Refining a minibinder against a restriction endonuclease S subunit

The target is a bacterial restriction endonuclease subunit S, or possibly one domain of it. Its sequence is: MRLGDVCTKISSGATPKGGKEAYKPFGIPLIRSQNVLDWSFTGNGLAFIDEVQAAALANVEVEPHDILLNITGDSVARACMVPGWCTPARVNQHVFIVRPGSDLDPTFLLCFLQSSKPLLLKLASSGATRNALTKGMIEDLEVELPDIETQRAIASLIGQIQQKIILNQQINDYLAA

The site is largely helical. It combines a hydrophobic stretch, including Phe108, Phe112, Ile154, Ile158 and Ile161, with polar side chains and two loops, one bearing Asp38 and Trp39 and the other running from Glu144 to Asp147.

The starting binder has 63 residues and meets the site with two helices: SMSEEDRAKLIAIIAALISVYAKLERSGEDDEELIEQFKELLRELFQFLMQRVKEEEEEEKKQ

This is the structural model for those sequences.
């Protein structure tokens, strides 16, 4: 089936008026491609906007369990789940919100996008002058969708394995400092 | 339901994941080649599991 048929949102946002000079020292997170790593999210260099700026981007509000996907530049096809502490938020034009519907487990969706990364990179490079993923390319991805309990079993196994590697990297970073 | 060959392949993927993880623990997180090997093994595991699901669905359609 098409991924677009089992997601309730696939869209990117915009950079607030004034560019990076308009960012605030605190407020509502504005997620950019630098925050989205494979499997993980980094708060390093996280930008913030105020309520007025966020209201202008209300159509790209990030919700819990959303999958974030980089769609342009050198980081194209990196994907992670948004952490709970970073919601509600907004995304700029370089990040898609990919929101699963009720028949699609969020962690299974992340596993699917990560397994599809070689295909996503190939799709992005097939464009004209820039690495870019379009909404249509993501909506048209073919996904085999087992029942929700099977999705959760697969996602739990792969997610636990991946979570062990992320935790170990964080401990090693601390000890090396 | 899972054949002997399929079970052996699953065990091999899991063993490879454990082996690469152990090497990352010894060498630290700076080994980008080992990190990429680990990610590729996760892709293989996901694809293996999804192939089992696809085969089960195809058998159900034939019945």
């Amino acid at each position: 089936m098409r991924l677009g048929d089992v997601c309730t949102k696939i869209s990117s946002g915009a950079t607030p008026k004034g560019g990076k000079e308009a960012y605030k020292p605190f407020g509502i997170p504005l997620i950019r491609s630098q925050n989205v790593l494979d499997w993980s999210f980094t708060g390093n260099g996280l930008a913030f906007i105020d309520e007025v700026q966020a209201a202008a981007l209300a159509n790209v509000e990030v919700e819990p369990h959303d999958i974030l996907l980089n769609i342009t530049g050198d980081s194209v096809a990196r994907a992670c789940m948004v952490p709970g502490w970073c919601t509600p938020a907004r995304v700029n034009q370089h990040v898609f919100i990919v929101r699963p519907g009720s028949d699609l487990d969020p962690t299974f969706l992340l596993c699917f996008l990560q397994s599809s990364k070689p295909l996503l990179l190939k799709l992005a490079s097939s464009g004209a002058t820039r690495n870019a993923l379009t909404k249509g390319m993501i909506e048209d991805l073919e996904v085999e969708l087992p029942d929700i309990e099977t999705q959760r079993a697969i996602a739990s196994l792969i997610g636990q394995i991946q979570q062990k590697i992320i935790l170990n990297q964080q401990i090693n970073d601390y000890l090396a400092a | 339901s899972m054949s002997e060959e399929d079970r052996a392949k699953l065990i091999a993927i899991i063993a490879a994941l454990i082996s690469v993880y152990a090497k990352l623990e010894r060498s630290g997180e700076d080994d980008e080649e080992l990190i990429e090997q680990f990610k590729e093994l996760l892709r293989e595991l996901f694809q293996f599991l999804m192939q089992r699901v696809k085969e089960e669905e195809e058998e159900e359609k034939k019945q």

Every structure and binding effect described here is computed, so however reasonable it looks, it remains a prediction with no measurement behind it. Each design is made from the best one so far, called the baseline, and compared with it.

1. Arg43Tyr ranks worse than the starting binder. The arginine, in the second helix, lies against the target's Ser115 and Pro118 and hydrogen bonds to the backbone of Gln114. With tyrosine, the binder cannot be placed reliably. A broad, stiff ring may fit this spot less easily than a flexible chain, and the baseline stays as it is.

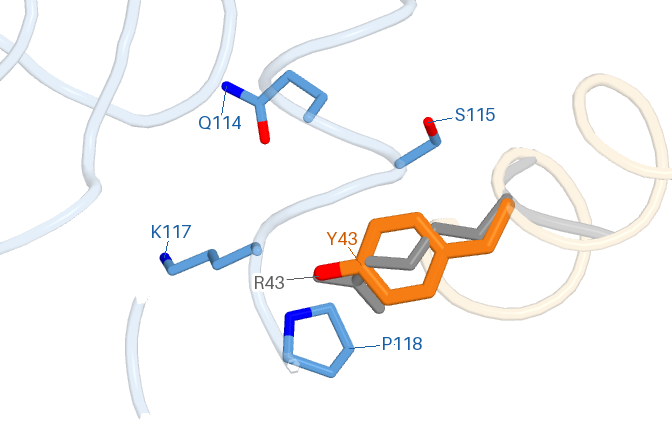
Arg43Tyr beside target Gln114, Ser115, Lys117 and Pro118, with the old side chain in gray, the new one in orange and target residues in blue. Here and below, any dashes link polar atoms that lie close in one sampled model; the text goes by what most predictions agree on, which may be fewer bonds.

2. Glu29Pro/Ile35Val ranks about level with the baseline. Glu29, in the loop between the binder's helices, only grazes the target's Gln169 and Asn172, and proline settles against Gln169. Ile35, in the second helix, has a faint contact with Gln169 that valine gives up. These are small exchanges at the rim of the site, and neither is kept.

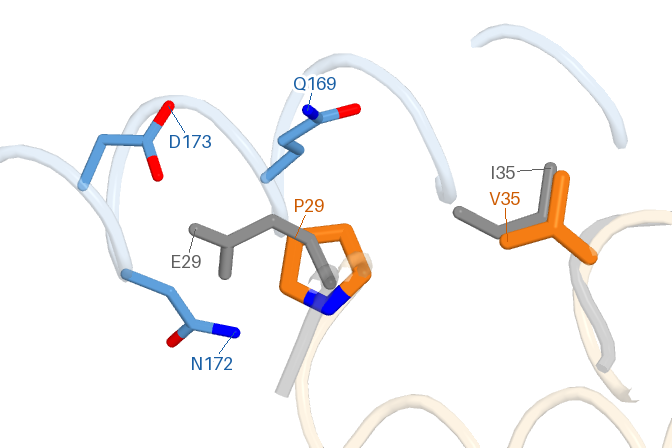
Glu29Pro/Ile35Val with target Gln169, Asn172 and Asp173.

3. Leu17Ile leaves predicted affinity essentially unchanged. In the first helix, both isomers just reach the target's Ile161, so moving the branch point alters little. The binder's Met50 picks up a contact with target Pro146, without evident benefit. Leucine stays.

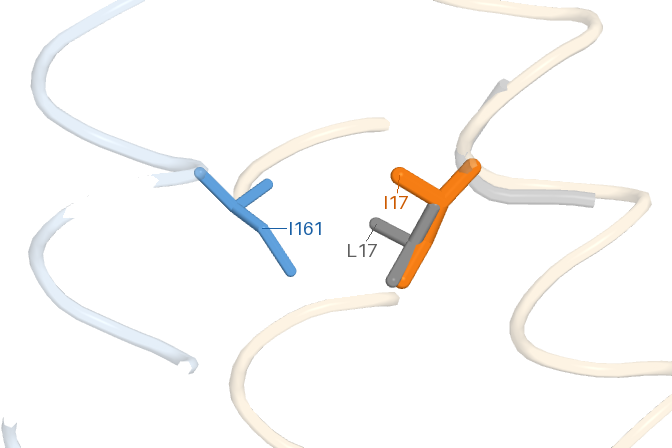
Leu17Ile next to target Ile161.

4. Leu24Phe/Phe46Gly is inferior by the score, and no dependable complex emerges. Leu24, in the first helix, rests on the target's Ile165. Phe46, in the second, sits among target Phe108, Cys111, Phe112, Ser115, Ile154 and Ile158. Glycine would leave that pocket empty and also tends to destabilize helices, making it the likelier culprit, although the pair does not separate the two effects. Both are discarded.

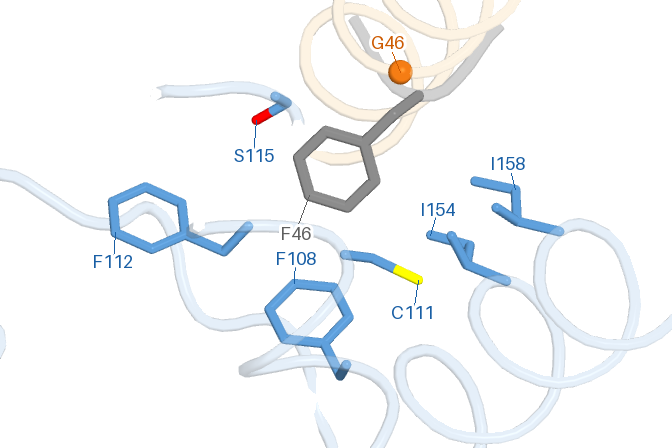
Phe46Gly, laid onto the earlier design's pose, among target Phe108, Cys111, Phe112, Ser115, Ile154 and Ile158.

5. Tyr21Met/Leu49Arg is expected to reduce affinity. In the baseline, Tyr21 of the first helix leans on the target's Lys164 and Ile165, while Leu49 of the second covers Ile154. The variant's placement is too uncertain to assign new contacts. Forcing a charge against a hydrophobic surface is usually costly, which may count against arginine, but methionine could contribute too. Neither goes forward.

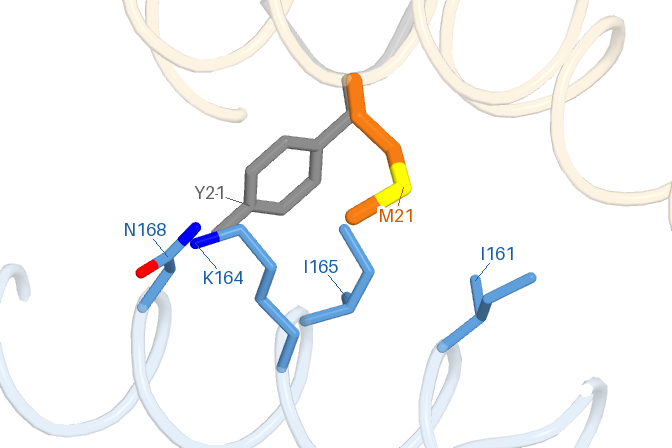
Tyr21Met with target Ile161, Lys164, Ile165 and Asn168.

6. Glu29Tyr ranks better. Where glutamate merely brushed the target, tyrosine lies along its Ile165, Asn168 and Gln169 and makes a backbone hydrogen bond to Gln169. The neighboring binder residue, Gly28, adds a backbone hydrogen bond to target Asn172. The large ring probably lets the loop cover more of this helix than either glutamate or proline did. This design becomes the baseline.

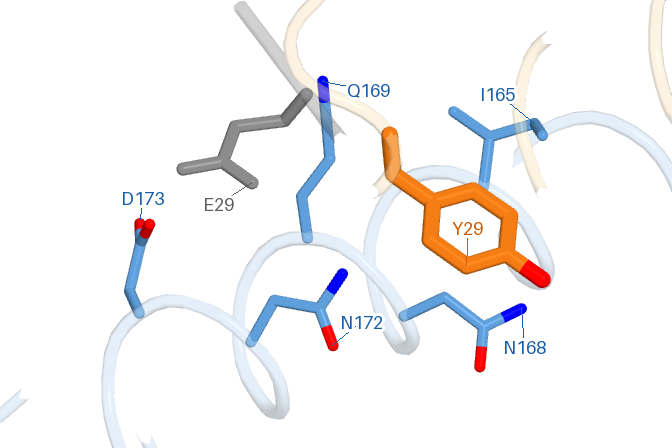
Glu29Tyr with target Ile165, Asn168, Gln169, Asn172 and Asp173.

7. With Tyr21Ile/Lys39Phe, affinity is expected to rise. Tyr21 had contacted the target's Lys164 and Ile165 and, in this baseline, hydrogen bonded to Asn168; isoleucine keeps only a light touch on Ile165. In the second helix, Lys39 gives up a salt bridge to target Asp38, and phenylalanine lies against both Asp38 and Trp39. The binder's Phe38 also gains target Gln162, and its Leu42 gains Trp39. Exposed salt bridges are often worth little, so the added packing may outweigh the lost polar bonds. Neither substitution can be credited alone, and both are carried forward.

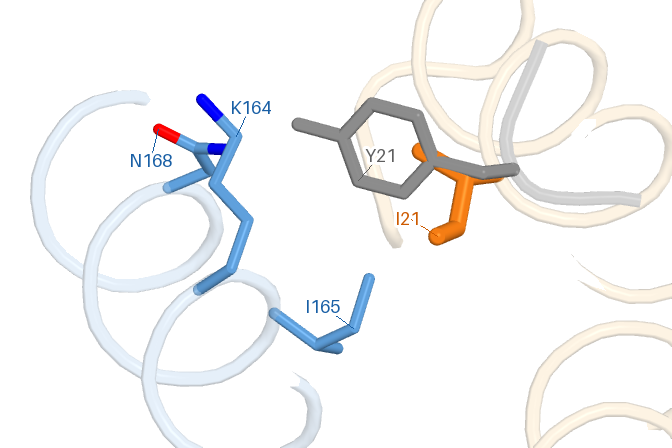
Tyr21Ile with target Lys164, Ile165 and Asn168.

8. Met50Val/Val53Ala is superior by the score. Both side chains, toward the end of the second helix, become smaller. Val50 keeps methionine's contacts with the target's Phe108 and Glu144 but not Pro146, which Ala53 still touches as valine did. The binder's Glu57 now reaches Pro146 and hydrogen bonds to the backbone of Asp147. Farther away, binder Leu42 exchanges target Trp39 for Ile158, and binder Phe39 loses Asp38. Less bulk may let the helix settle closer to the target loop. The pair joins the baseline.

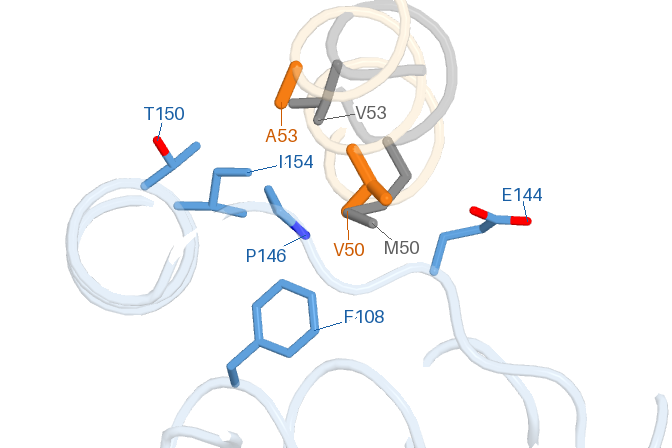
Met50Val/Val53Ala with target Phe108, Glu144, Pro146, Thr150 and Ile154.

9. Glu57Val ranks worse. The glutamate sits near the negative charge of target Asp147, which might look like a flaw, but it also supplies the backbone hydrogen bond and the Pro146 contact. Valine makes no lasting contact, and the binder moves. Its Leu42 leaves target Ile158 and Ile161 for Gln114, while its Phe39 leaves Trp39 for Asp38 and Lys117. Glutamate apparently pins this end of the helix well enough to offset any repulsion, and it is retained.

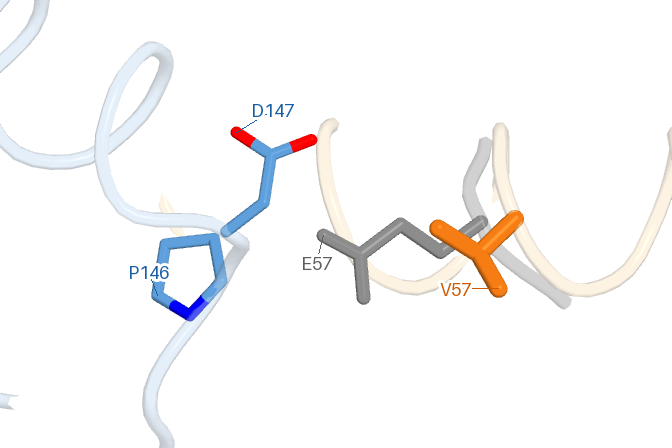
Glu57Val beside target Pro146 and Asp147.

10. Arg43Gly is expected to enhance affinity. In this baseline the arginine lies against the target's Gln114, Ser115 and Pro118 without its original hydrogen bond, and glycine only skims Ser115. Lost contacts do not explain a gain. Taken with the poor result for tyrosine, the outcome suggests that space is tight here and that removing the side chain relieves crowding. Glycine enters the baseline.

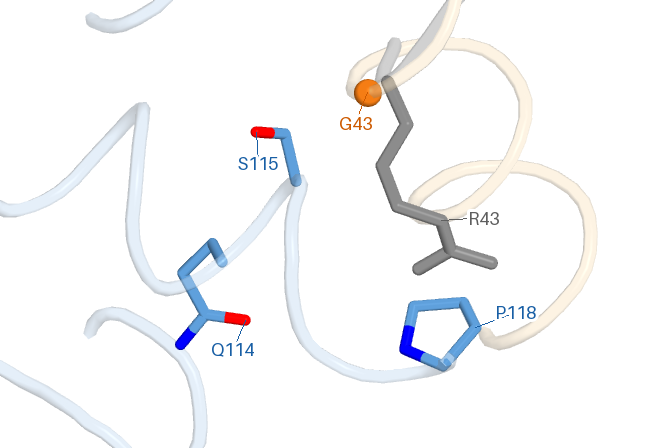
Arg43Gly with target Gln114, Ser115 and Pro118.

11. Phe46Gln ranks far worse, leaving the binder without a trustworthy placement. This time the change at position 46 is made alone. Glutamine is smaller and polar, so it can neither replace the ring's contacts with target Phe108, Cys111, Phe112, Ile154 and Ile158 nor easily find hydrogen-bond partners among them. The result agrees with the earlier design containing glycine here and marks Phe46 as a likely anchor. It stays.

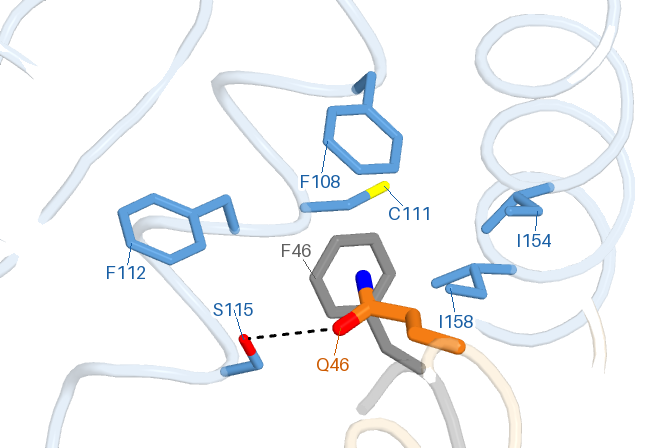
Phe46Gln among target Phe108, Cys111, Phe112, Ser115, Ile154 and Ile158.

12. By the score, Phe38Tyr is superior. The phenylalanine, in the second helix, touches the target's Ile161, Gln162 and Ile165. Tyrosine keeps only Gln162 of these but hydrogen bonds to both it and target Trp39. Around it, binder Leu17 gains Ile161, and binder Phe39 moves from Trp39 to Gln114 and Lys117. The binder's loop loses the Gly28 bond to Asn172 and the Tyr29 packing against Gln169. A hydroxyl with polar partners at the edge of the hydrophobic stretch plausibly more than repays these losses, and tyrosine is adopted.

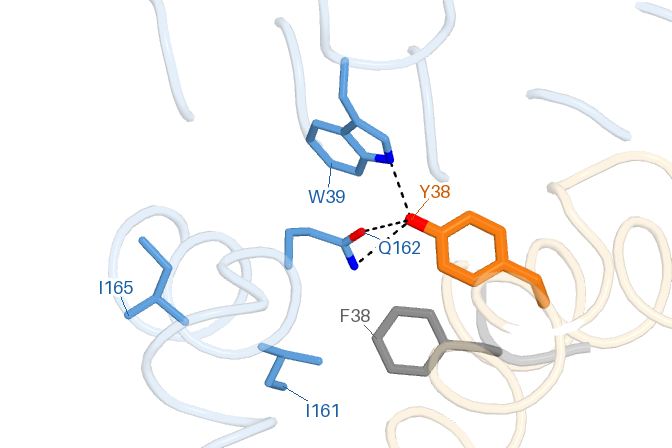
Phe38Tyr with target Trp39, Ile161, Gln162 and Ile165.

13. Glu4Pro/Leu17Tyr makes no real difference to the ranking. Position 4, early in the first helix, has no persistent contact with the target as either residue. Tyr17 rests on target Ile161 just as leucine does, and binder Leu42 adds a contact with Ile158. The larger ring seems to find little extra to use, and the baseline is unchanged.

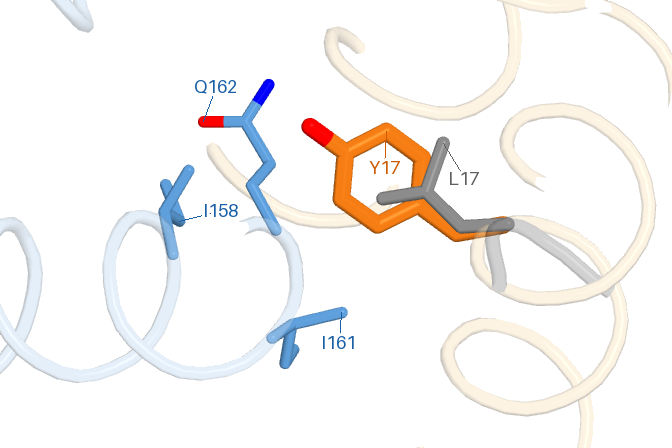
Leu17Tyr with target Ile158, Ile161 and Gln162.

14. Leu17Tyr/Leu49Tyr is inferior by the score. Tyr17 keeps the contact with target Ile161 and adds a hydrogen bond to Gln162, while Tyr49 touches the same Ile154, Leu157 and Ile158 as leucine. The losses lie farther along the second helix. Binder Val50 loses target Glu144, and binder Lys54 trades its Pro146 contact and its hydrogen bond to the Leu145 backbone for a salt bridge with Glu144. The bulkier ring at 49 may wedge the helix away from that loop. Neither substitution is kept.

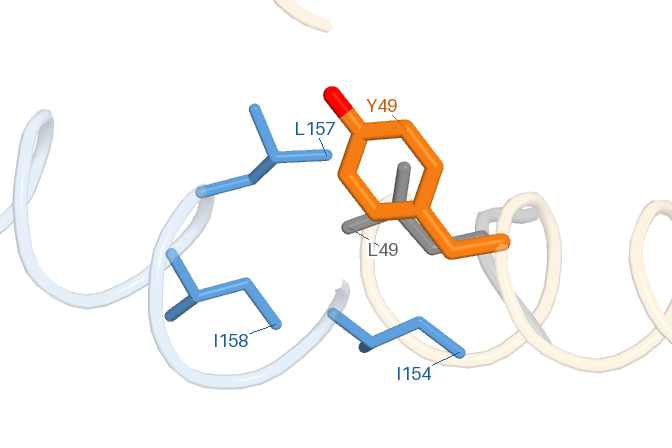
Leu49Tyr against target Ile154, Leu157 and Ile158.

15. Ile35Trp ranks about the same as the baseline. Isoleucine now has no regular contact with the target, and even tryptophan reaches only the fringes of its Ile165 and Gln169. As the earlier valine also suggested, this position seems too peripheral for size to matter much. Isoleucine remains.

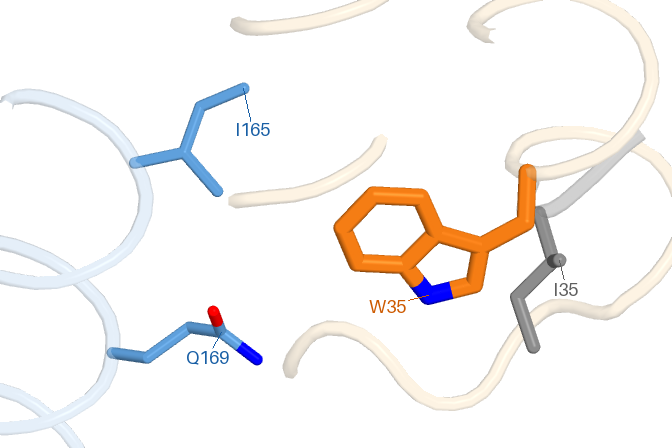
Ile35Trp near target Ile165 and Gln169.

16. Leu17Tyr on its own is expected to leave affinity much as it is. Tyrosine again takes over leucine's contact with target Ile161, and binder Leu42 again gains Ile158. This neutral result points to Leu49Tyr, alone or in combination with Tyr17, as the source of the decline in design 14. The baseline keeps Leu17.

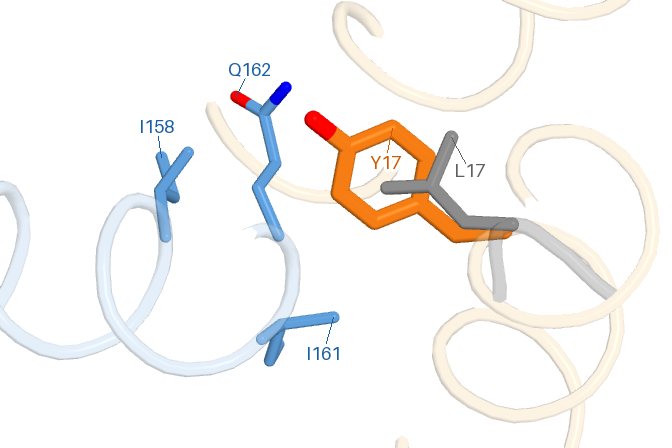
Leu17Tyr with target Ile158, Ile161 and Gln162.

17. Ile14Met is neither superior nor inferior by the score. Isoleucine, in the first helix, touches the target's Ile161, and the longer methionine extends to Leu157 as well. The cost of ordering a more flexible chain may cancel the extra contact, and the substitution is not adopted.

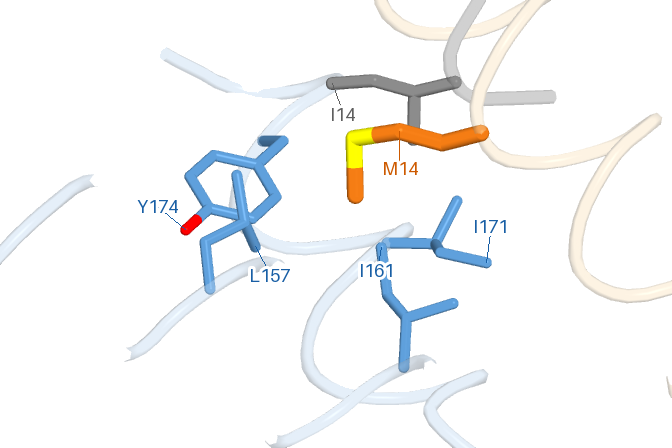
Ile14Met with target Leu157, Ile161, Ile171 and Tyr174.

The best binder overall is design 12, which ranks far better than the start and has a confidently predicted interface. It carries Tyr21Ile/Glu29Tyr/Phe38Tyr/Lys39Phe/Arg43Gly/Met50Val/Val53Ala, and its sequence is: SMSEEDRAKLIAIIAALISVIAKLERSGYDDEELIEQYFELLGELFQFLVQRAKEEEEEEKKQ

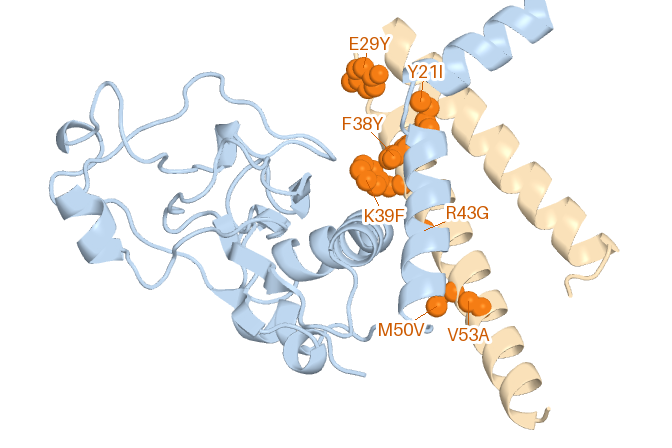
The whole final complex, with the target in pale blue, the binder in pale orange and the side chains that differ from the start as orange spheres.

Against this target, the predictions favor a second helix with a hydrophobic center. Phe46 fills the pocket lined by target Phe108, Cys111, Phe112 and Ile158, and Leu49 covers Ile154, Leu157 and Ile158. The small pair Val50 and Ala53 accompanies a close approach to the target loop, where binder Lys54 and Glu57 hydrogen bond to the backbone at Leu145 and Asp147.

Toward the other end of that helix, the predictions favor glycine at 43 and a tyrosine at 38 that can bond to target Trp39 and Gln162. Binder Phe39, tested only together with Ile21, joins Leu42 in covering the surface around target Gln114. Tyrosine is preferred at loop position 29, and in the final model it and binder Glu25 both engage target Lys164. In the first helix, Ile14, Leu17 and Ile21 gather around target Ile161, though the alternatives tried at 14 and 17 bring no gain.

The predictions argue against a small or polar residue at 46, a bulky ring at 43 and, less certainly, a ring or a charge at 49. They also discourage replacing Glu57 with a short hydrophobic residue simply because it lies near another acid.